The target is a DUF4248 domain-containing protein from Marinilabilia, possibly just one domain of it: MEVKIKGCVPKSLFARMYMREGVYARPVEAFTRMLKESREVMDKLRAAGYAPTHKTLTPKQAQIVIDHFGLPDIDSPETKKYFSCSTTVTPSKS

The starting binder is a nanobody, numbered sequentially along its chain: EVQLVESGGGVVQPGGSLRLSCVASRITYILDVVAWYRQTPGNQRDWLATILFRGSTSYADSVKGRFTVSRDNAKNTVYLQMNSLRPEDTALYYCRDLPLGYWGQGTLVTVSS

Predicted structure:
């Protein structure tokens, strides 16, 4: 299964996907802290132009996060706005 | 007011195994994104592994293949299984709940003949 990133992804979406929903007063700050505490991912993000004050991640930055932490659920309407999931499809020619 | 509590540290021989546990001090706090770190004297804490609430995991290259992080959400507990231990794995091991930044006090692992 392949995931394609359609554009810049809000950090608020990643906070909802990766962390428990509704428990944080400032979910984007909590997600930003999660990234800072994951040194290997932060090094790659900084090399890709990320700064903690950014509100969105570019497709390259979002891919780095997904490669490191995984994408827990793509089937929600909100996630489909920014991601598409495709299997490698053998075209049907019968 | 919330503290994390590590347990399971001890002395093992090289090649041995240990399983560490991480729990919250209050039963009302549910562990979320949890990471494990270790620290040797005179050095900063090094990230080892992270587990998301739904169980997705990631690992530092130095421990990949030897350490496994897991969780049992019914017990609100996160584990670090450490296999093929080496003398350089000797350190104080911490867990941390990343979204709010809560730390544990650490559990000592010593790998020595």
């Amino acid at each position: 299964m392949e995931v394609k990133i359609k554009g810049c992804v809000p950090k608020s979406l990643f906070a909802r996907m990766y962390m428990r929903e509704g428990v944080y007063a400032r979910p984007v700050e909590a997600f930003t802290r999660m990234l800072k505490e994951s040194r290997e991912v932060m090094d790659k993000l900084r090399a890709a132009g990320y700064a903690p004050t950014h509100k969105t991640l570019t497709p390259k930055q979002a891919q780095i996060v997904i490669d490191h932490f995984g994408l827990p659920d793509i089937d929600s309407p909100e996630t489909k706005k920014y991601f598409s999931c495709s299997t490698t499809v053998t075209p049907s020619k019968s | 007011e919330v503290q994390l509590v590590e347990s399971g540290g001890g002395v093992v021989q090289p090649g041995g195994s240990l399983r560490l546990s991480c729990v919250a001090s209050r039963i009302t706090y549910i562990l979320d994104v949890v990471a494990w770190y270790r620290q040797t004297p005179g050095n900063q804490r090094d990230w080892l592994a992270t587990i998301l609430f739904r169980g997705s995991t990631s690992y530092a290259d130095s421990v990949k293949g030897r350490f496994t992080v897991s969780r049992d959400n019914a017990k609100n507990t996160v584990y670090l299984q450490m296999n093929s231990l080496r003398p350089e794995d000797t350190a104080l091991y911490y867990c941390r709940d990343l979204p709010l930044g809560y730390w544990g006090q650490g559990t000592l692992v010593t790998v020595s003949s």

All structures and binding effects here are computed predictions, not experimental measurements.

Q: In the first round, what do V33I, F53H and T57S do to the nanobody?

A: They are expected to enhance affinity, and the variant becomes the parent sequence. In CDR1, Ile33 keeps valine's contact with target Tyr18 and trades Met19 for Met34, so its extra carbon may suit this hydrophobic patch. In CDR2, His53 rests against target Arg20 as phenylalanine did, and Ser57 grazes Gly70. Binder Ser58 gains a hydrogen bond to the target's His68 backbone, although Ile30 and Asp32 give up some contacts.

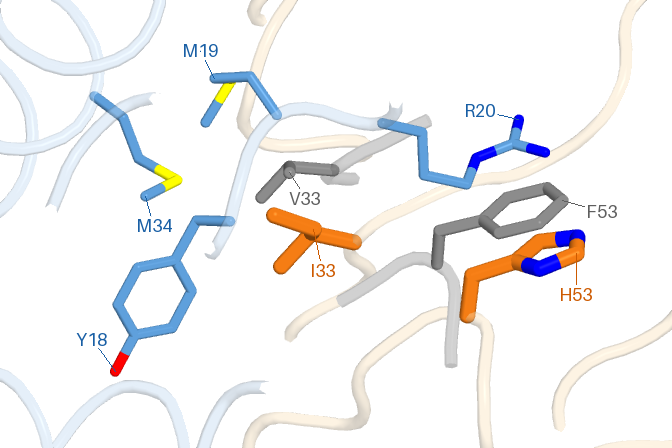
V33I and F53H beside target Tyr18, Met19, Arg20 and Met34, with old side chains gray, new ones orange and target residues blue. Each close-up shows one of several predicted models, with close polar atoms joined by dashes; the discussion ignores those that don't recur across predictions.

Q: What happens with D32E, S56R and P99G?

A: Predicted affinity is much lower. The binder shifts, and Glu32 touches target Val23 in place of aspartate's bonds to Arg20 and Tyr24. Arg56 swaps a hydrogen bond to the target's Leu71 backbone for a salt bridge with Asp75. In CDR3, Gly99 only brushes target Met19 and Tyr24, where proline's ring sat, and may loosen the loop.

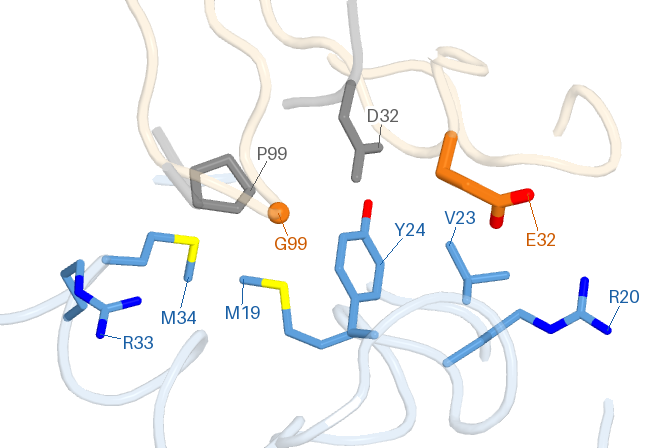
P99G and D32E with target Met19, Arg20, Val23 and Tyr24.

Q: How do I33V, L52R and R54G fare?

A: They are expected to hurt badly, and no reliable complex emerges. Binder Leu52 lay against target Tyr18, Phe69 and Gly70, perhaps an awkward place for a long, charged arginine. Gly54 cannot keep the salt bridge to target Asp73.

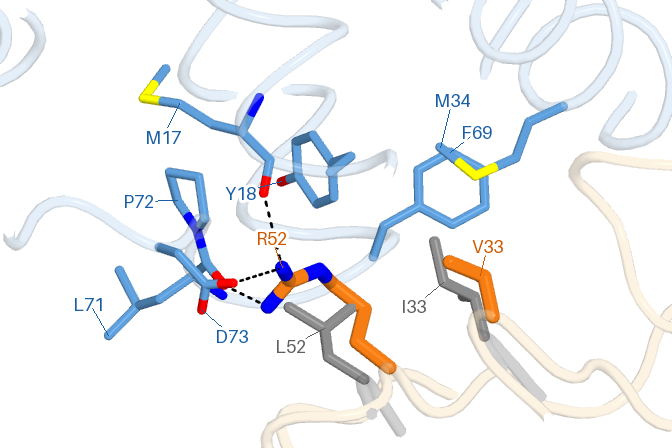
L52R and I33V near target Tyr18, Met34 and Phe69.

Q: What about L52I, S56Y and S57T, all in CDR2?

A: This set is predicted to weaken binding sharply, leaving the binder's placement uncertain. Isoleucine and threonine both branch close to the backbone, while tyrosine replaces a small serine bonded to target Leu71. Crowding is a possible cause.

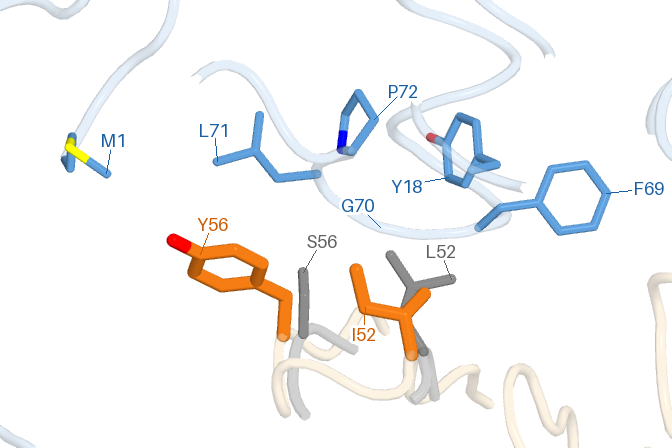
L52I and S56Y near target Tyr18, Phe69, Gly70 and Leu71.

Q: Where do D32E, L52S and S58F lead?

A: Predicted affinity falls steeply, with no dependable binding geometry. Serine gives up leucine's hydrophobic bulk at position 52, and Phe58 lacks the hydroxyl that could bond to target His68. How Glu32 sits is unknown.

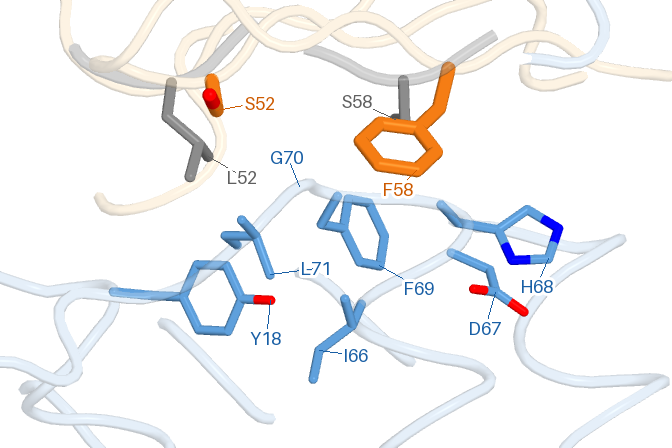
S58F and L52S near target Tyr18, His68 and Phe69.

Q: What is the effect of I33L, T50V and L52F?

A: They are expected to reduce affinity greatly, and the complex cannot be placed with confidence. Binder Thr50 hydrogen-bonds to the target's His68 backbone and touches Phe69. Valine copies its shape without the hydroxyl, while Leu33 and Phe52 reshape the surface facing target Tyr18.

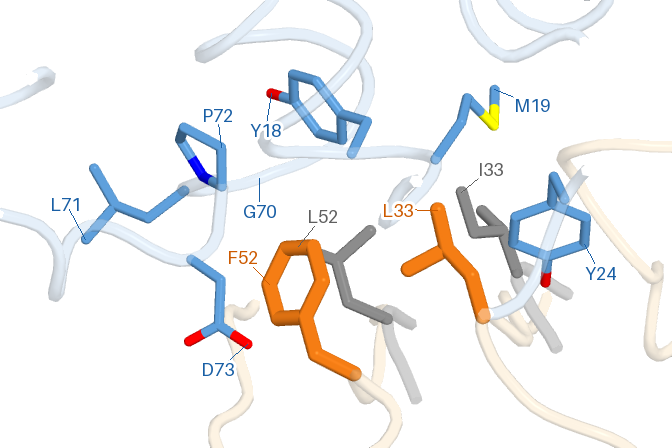
L52F and I33L near target Tyr18, Met19 and Gly70.

Q: How does the binder respond to S57Q, P99F and G101R?

A: Predicted affinity is far lower, without a trustworthy model of the complex. All three add bulk. Ser57 and Gly101 had only glancing contacts, but Pro99 nestled against target Met19 and Tyr24 and made a backbone hydrogen bond to Arg33, so replacing it is a plausible culprit.

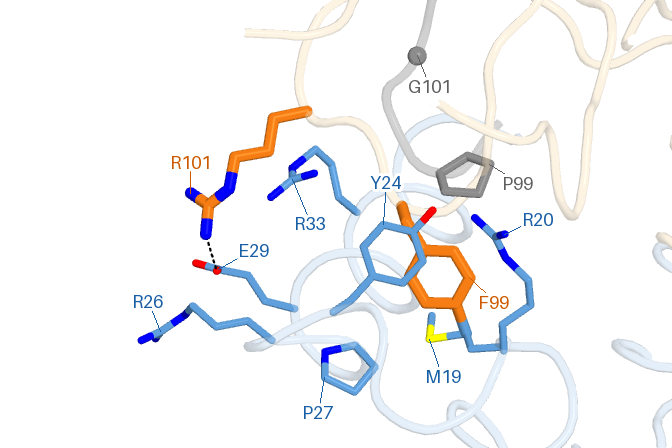
P99F and G101R near target Met19, Tyr24 and Arg33.

Q: What comes of L52N, S58G and R96K?

A: Together they are predicted to strengthen binding, and all three enter the parent sequence. Asn52 exchanges leucine's packing for hydrogen bonds to the backbone of target Phe69 and Leu71, suggesting that this loop welcomes a well-placed amide. Gly58 drops serine's bond to target His68, but framework Trp47 now bonds to that residue, and binder Ser56 settles against Gly70 and Leu71. In CDR3, Lys96 retains the salt bridge to target Glu37.

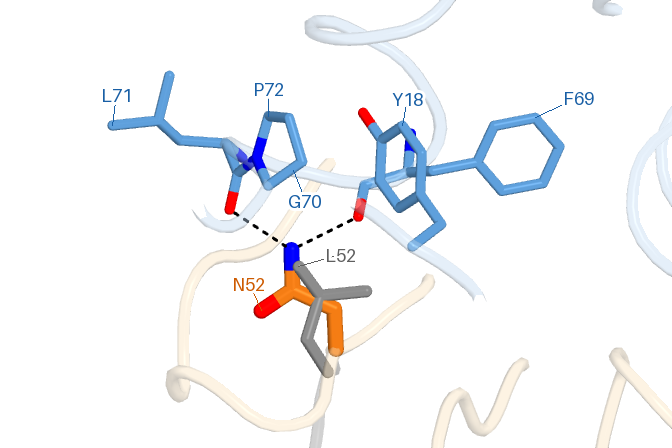
L52N with target Tyr18, Phe69, Gly70 and Leu71.

Q: What do K96L, L100A and G101R do in CDR3?

A: Predicted affinity is about the same, so the parent sequence stays. Leu96 loses the salt bridge to target Glu37, and Ala100 no longer reaches Tyr24. Arg101 forms its own bridge to Glu37, which may compensate, though it also brings positive charge close to target Arg33.

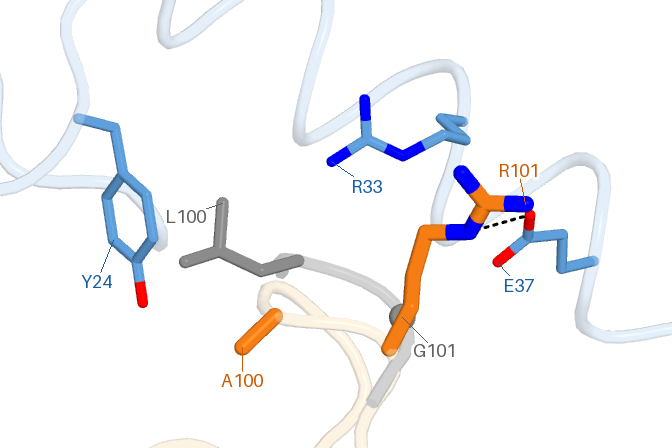
G101R and L100A with target Tyr24, Arg33 and Glu37.

Q: And G58Y, L100Q and G101E?

A: These are expected to hurt considerably, and no convincing complex forms. Tyrosine may not fit where glycine skimmed target Asp67, His68 and Gly70. Gln100 replaces a hydrophobic contact with target Tyr24, and Glu101 could be repelled by target Glu37.

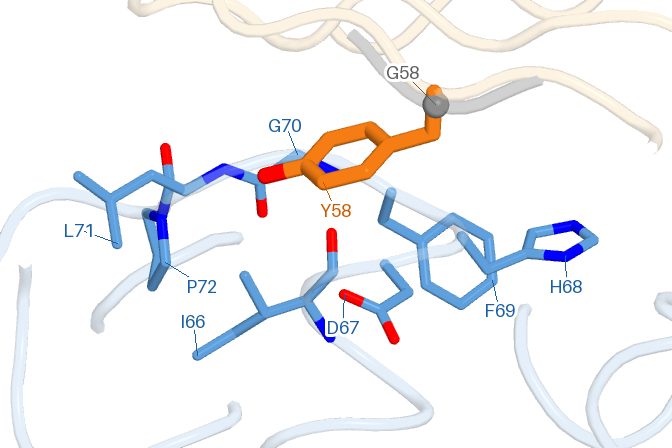
G58Y, laid onto the parent sequence's pose, near target Asp67, His68 and Gly70.

Q: What follows from I33V, R54S and G101H?

A: Predicted affinity drops a long way. Val33 keeps only faint contact with target Tyr18 and Met34. Ser54 bonds to the target's Leu71 backbone but forfeits arginine's salt bridges to Asp73 and Asp75 and its hold on Pro72. His101 adds hydrogen bonds to target Arg33 and Glu37, apparently too little to offset the losses.

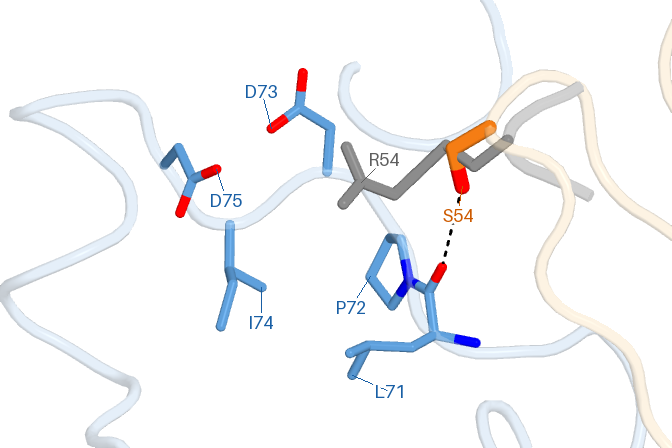
R54S with target Leu71, Pro72, Asp73 and Asp75.

Q: How do I33N, S56T and S57H turn out?

A: The trio is predicted to weaken binding markedly. Asn33 bonds to the target's Tyr18 backbone but gives up hydrophobic packing on Tyr18 and Met34. Thr56 still holds target Leu71 while losing Gly70, which His57 merely grazes. Framework contacts with target Arg39 and Glu40 also disappear.

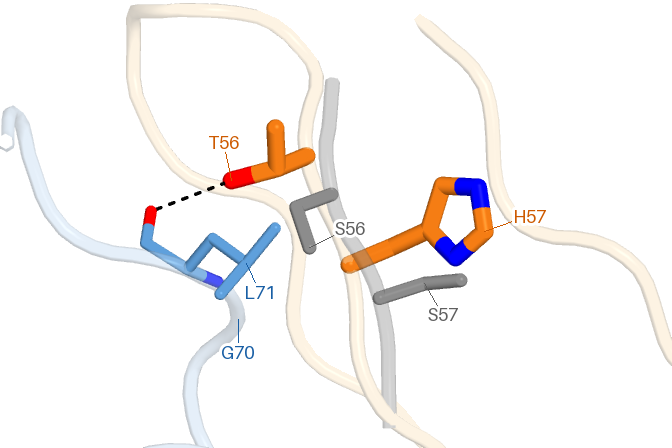
S56T and S57H beside target Gly70 and Leu71.

Q: What happens with N52L, H53F and P99L?

A: They are expected to reduce affinity substantially. The binder moves, with Leu52 trading two backbone hydrogen bonds for packing on target Tyr18, Met34 and Phe69. Phe53 stays on target Arg20, and Leu99 spreads across more surface but loses the bond to Arg33. Binder Ile33 leaves Tyr18 and Met34, so the added hydrophobic contact seems to come at the expense of the existing fit.

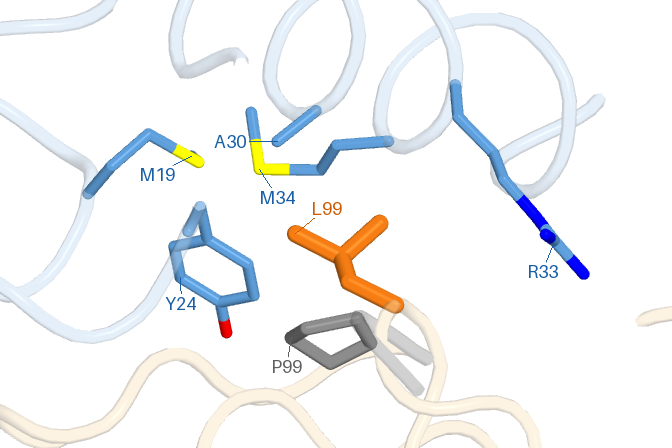
P99L with target Met19, Tyr24, Ala30, Arg33 and Met34, the old binder laid onto the new pose.

Q: What do T50H, G58H and L100D bring?

A: Predicted affinity is much lower, and the binding geometry is unresolved. Two rings replace small residues beside target His68, possibly crowding it. Asp100 puts a charge where leucine lay against target Tyr24.

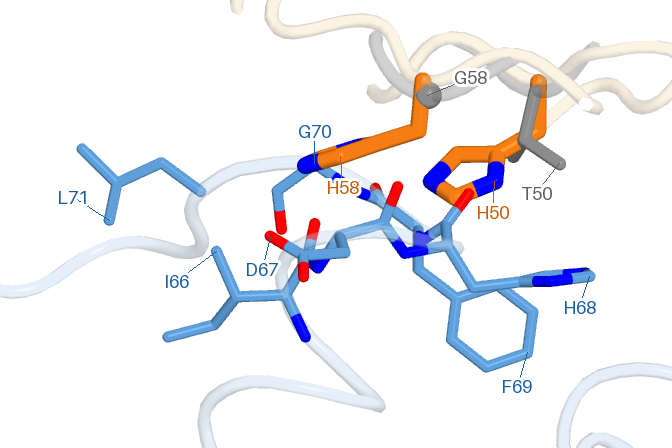
T50H and G58H, laid onto the parent sequence's pose, near target Asp67, His68 and Phe69.

Q: How about T50Y, S56T and P99L?

A: This combination is expected to hurt severely, with no well-defined complex. Tyrosine is probably too large to reproduce threonine's bond to the target's His68 backbone. The other mutations alter snug contacts with target Leu71 and with Met19 and Tyr24.

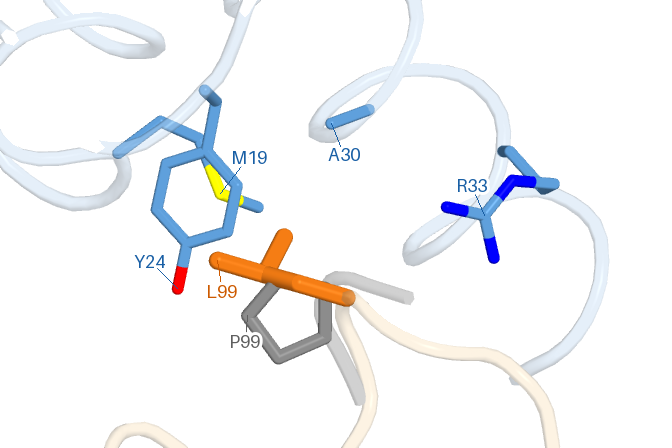
P99L, laid onto the parent sequence's pose, near target Met19, Tyr24 and Arg33.

Q: What is the result of I33W, R54F and Y59R?

A: Binding is predicted to weaken greatly. Trp33 keeps target Tyr18 and Met34 and adds Phe69, but Phe54 can only lean on Asp73, without either salt bridge. Arg59 brushes target Asp67 as tyrosine did. Framework contacts with target Arg39 are lost too, perhaps because the larger residue 33 disturbs the binder's seating.

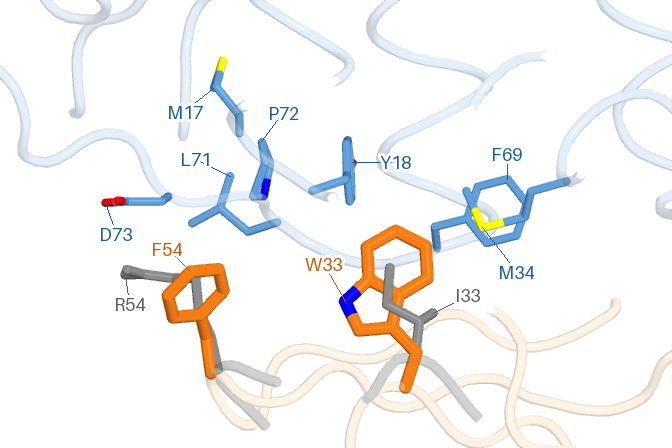
R54F and I33W near target Tyr18, Met34, Phe69 and Asp73.

Q: What do T28G, I30S and D32E do in CDR1?

A: Predicted affinity is higher, making this the new parent sequence. Glu32 keeps the salt bridge to target Arg20 and, being longer, lies against Val23 and Tyr24 in place of the Tyr24 hydrogen bond. Binder Ile33 adds target Met19, and His53 adds Tyr18 and Asp73. Positions 28 and 30 make no lasting contact before or after, so any effect is presumably indirect. D32E also appeared in two poorly predicted variants, so its companions seem to matter.

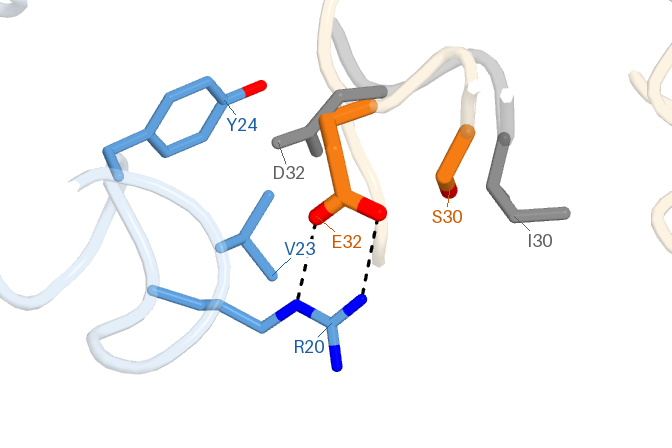
D32E and I30S with target Arg20, Val23 and Tyr24.

Q: What happens with E32D, N52T and R54S?

A: They are expected to reduce affinity sharply. Asp32 regains the hydrogen bond to target Tyr24 but loses the Arg20 salt bridge. Thr52 touches target Tyr18 without asparagine's backbone bonds, and Ser54 makes no lasting contact. The framework's hold on target Arg39 and Glu40 also loosens.

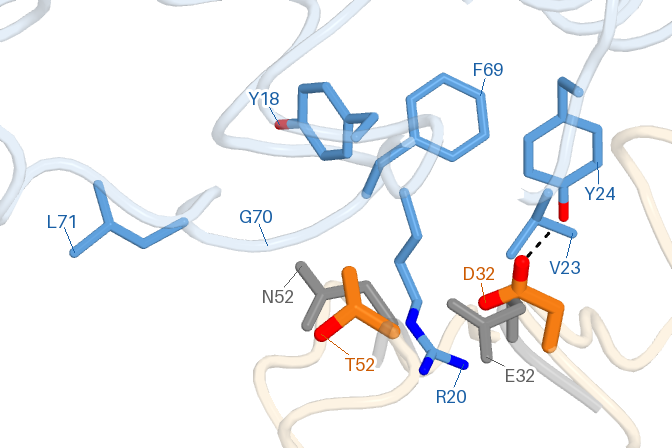
N52T and E32D near target Tyr18, Arg20, Tyr24, Phe69 and Leu71.

The best design is the parent sequence from round 17, with a confidently modelled interface and much higher predicted affinity than the start: EVQLVESGGGVVQPGGSLRLSCVASRIGYSLEIVAWYRQTPGNQRDWLATINHRGSSGYADSVKGRFTVSRDNAKNTVYLQMNSLRPEDTALYYCKDLPLGYWGQGTLVTVSS

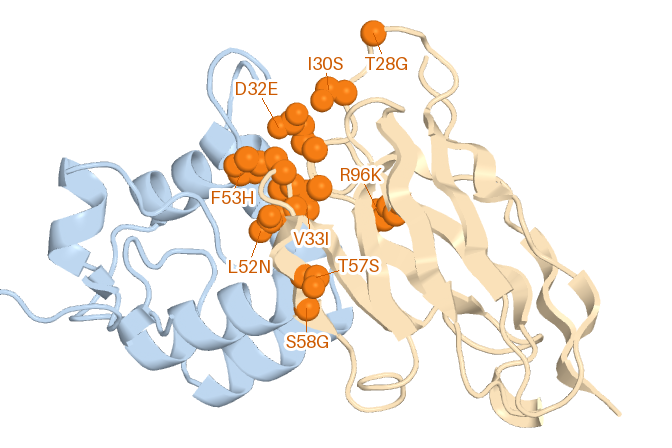
The final complex, with the target pale blue, the binder pale orange and side chains that differ from the start as orange spheres.

Mutations always came in threes, so individual preferences are inferences. Along the target's stretch from His68 to Asp75, the predictions favor compact polar partners for the backbone: binder Thr50, Asn52 and Ser56, with little bulk at 58. Around target Tyr18, Met19, Tyr24 and Met34, they favor moderately sized hydrophobic residues, namely binder Ile33, Leu98 and Pro99, with His53 spanning target Tyr18, Arg20 and Asp73.

Complementary charges surround these contacts. Binder Arg54 pairs with target Asp73 and Asp75, and Glu32 with Arg20. Target Glu37 takes a positive partner from position 96 or, apparently, 101. Framework residues 44 to 47 hold target Arg39, Glu40 and His68. The predictions argue against rings at 50, 56 or 58, replacing Ile33, Arg54 or Pro99, and giving up backbone hydrogen bonds merely for more hydrophobic contact.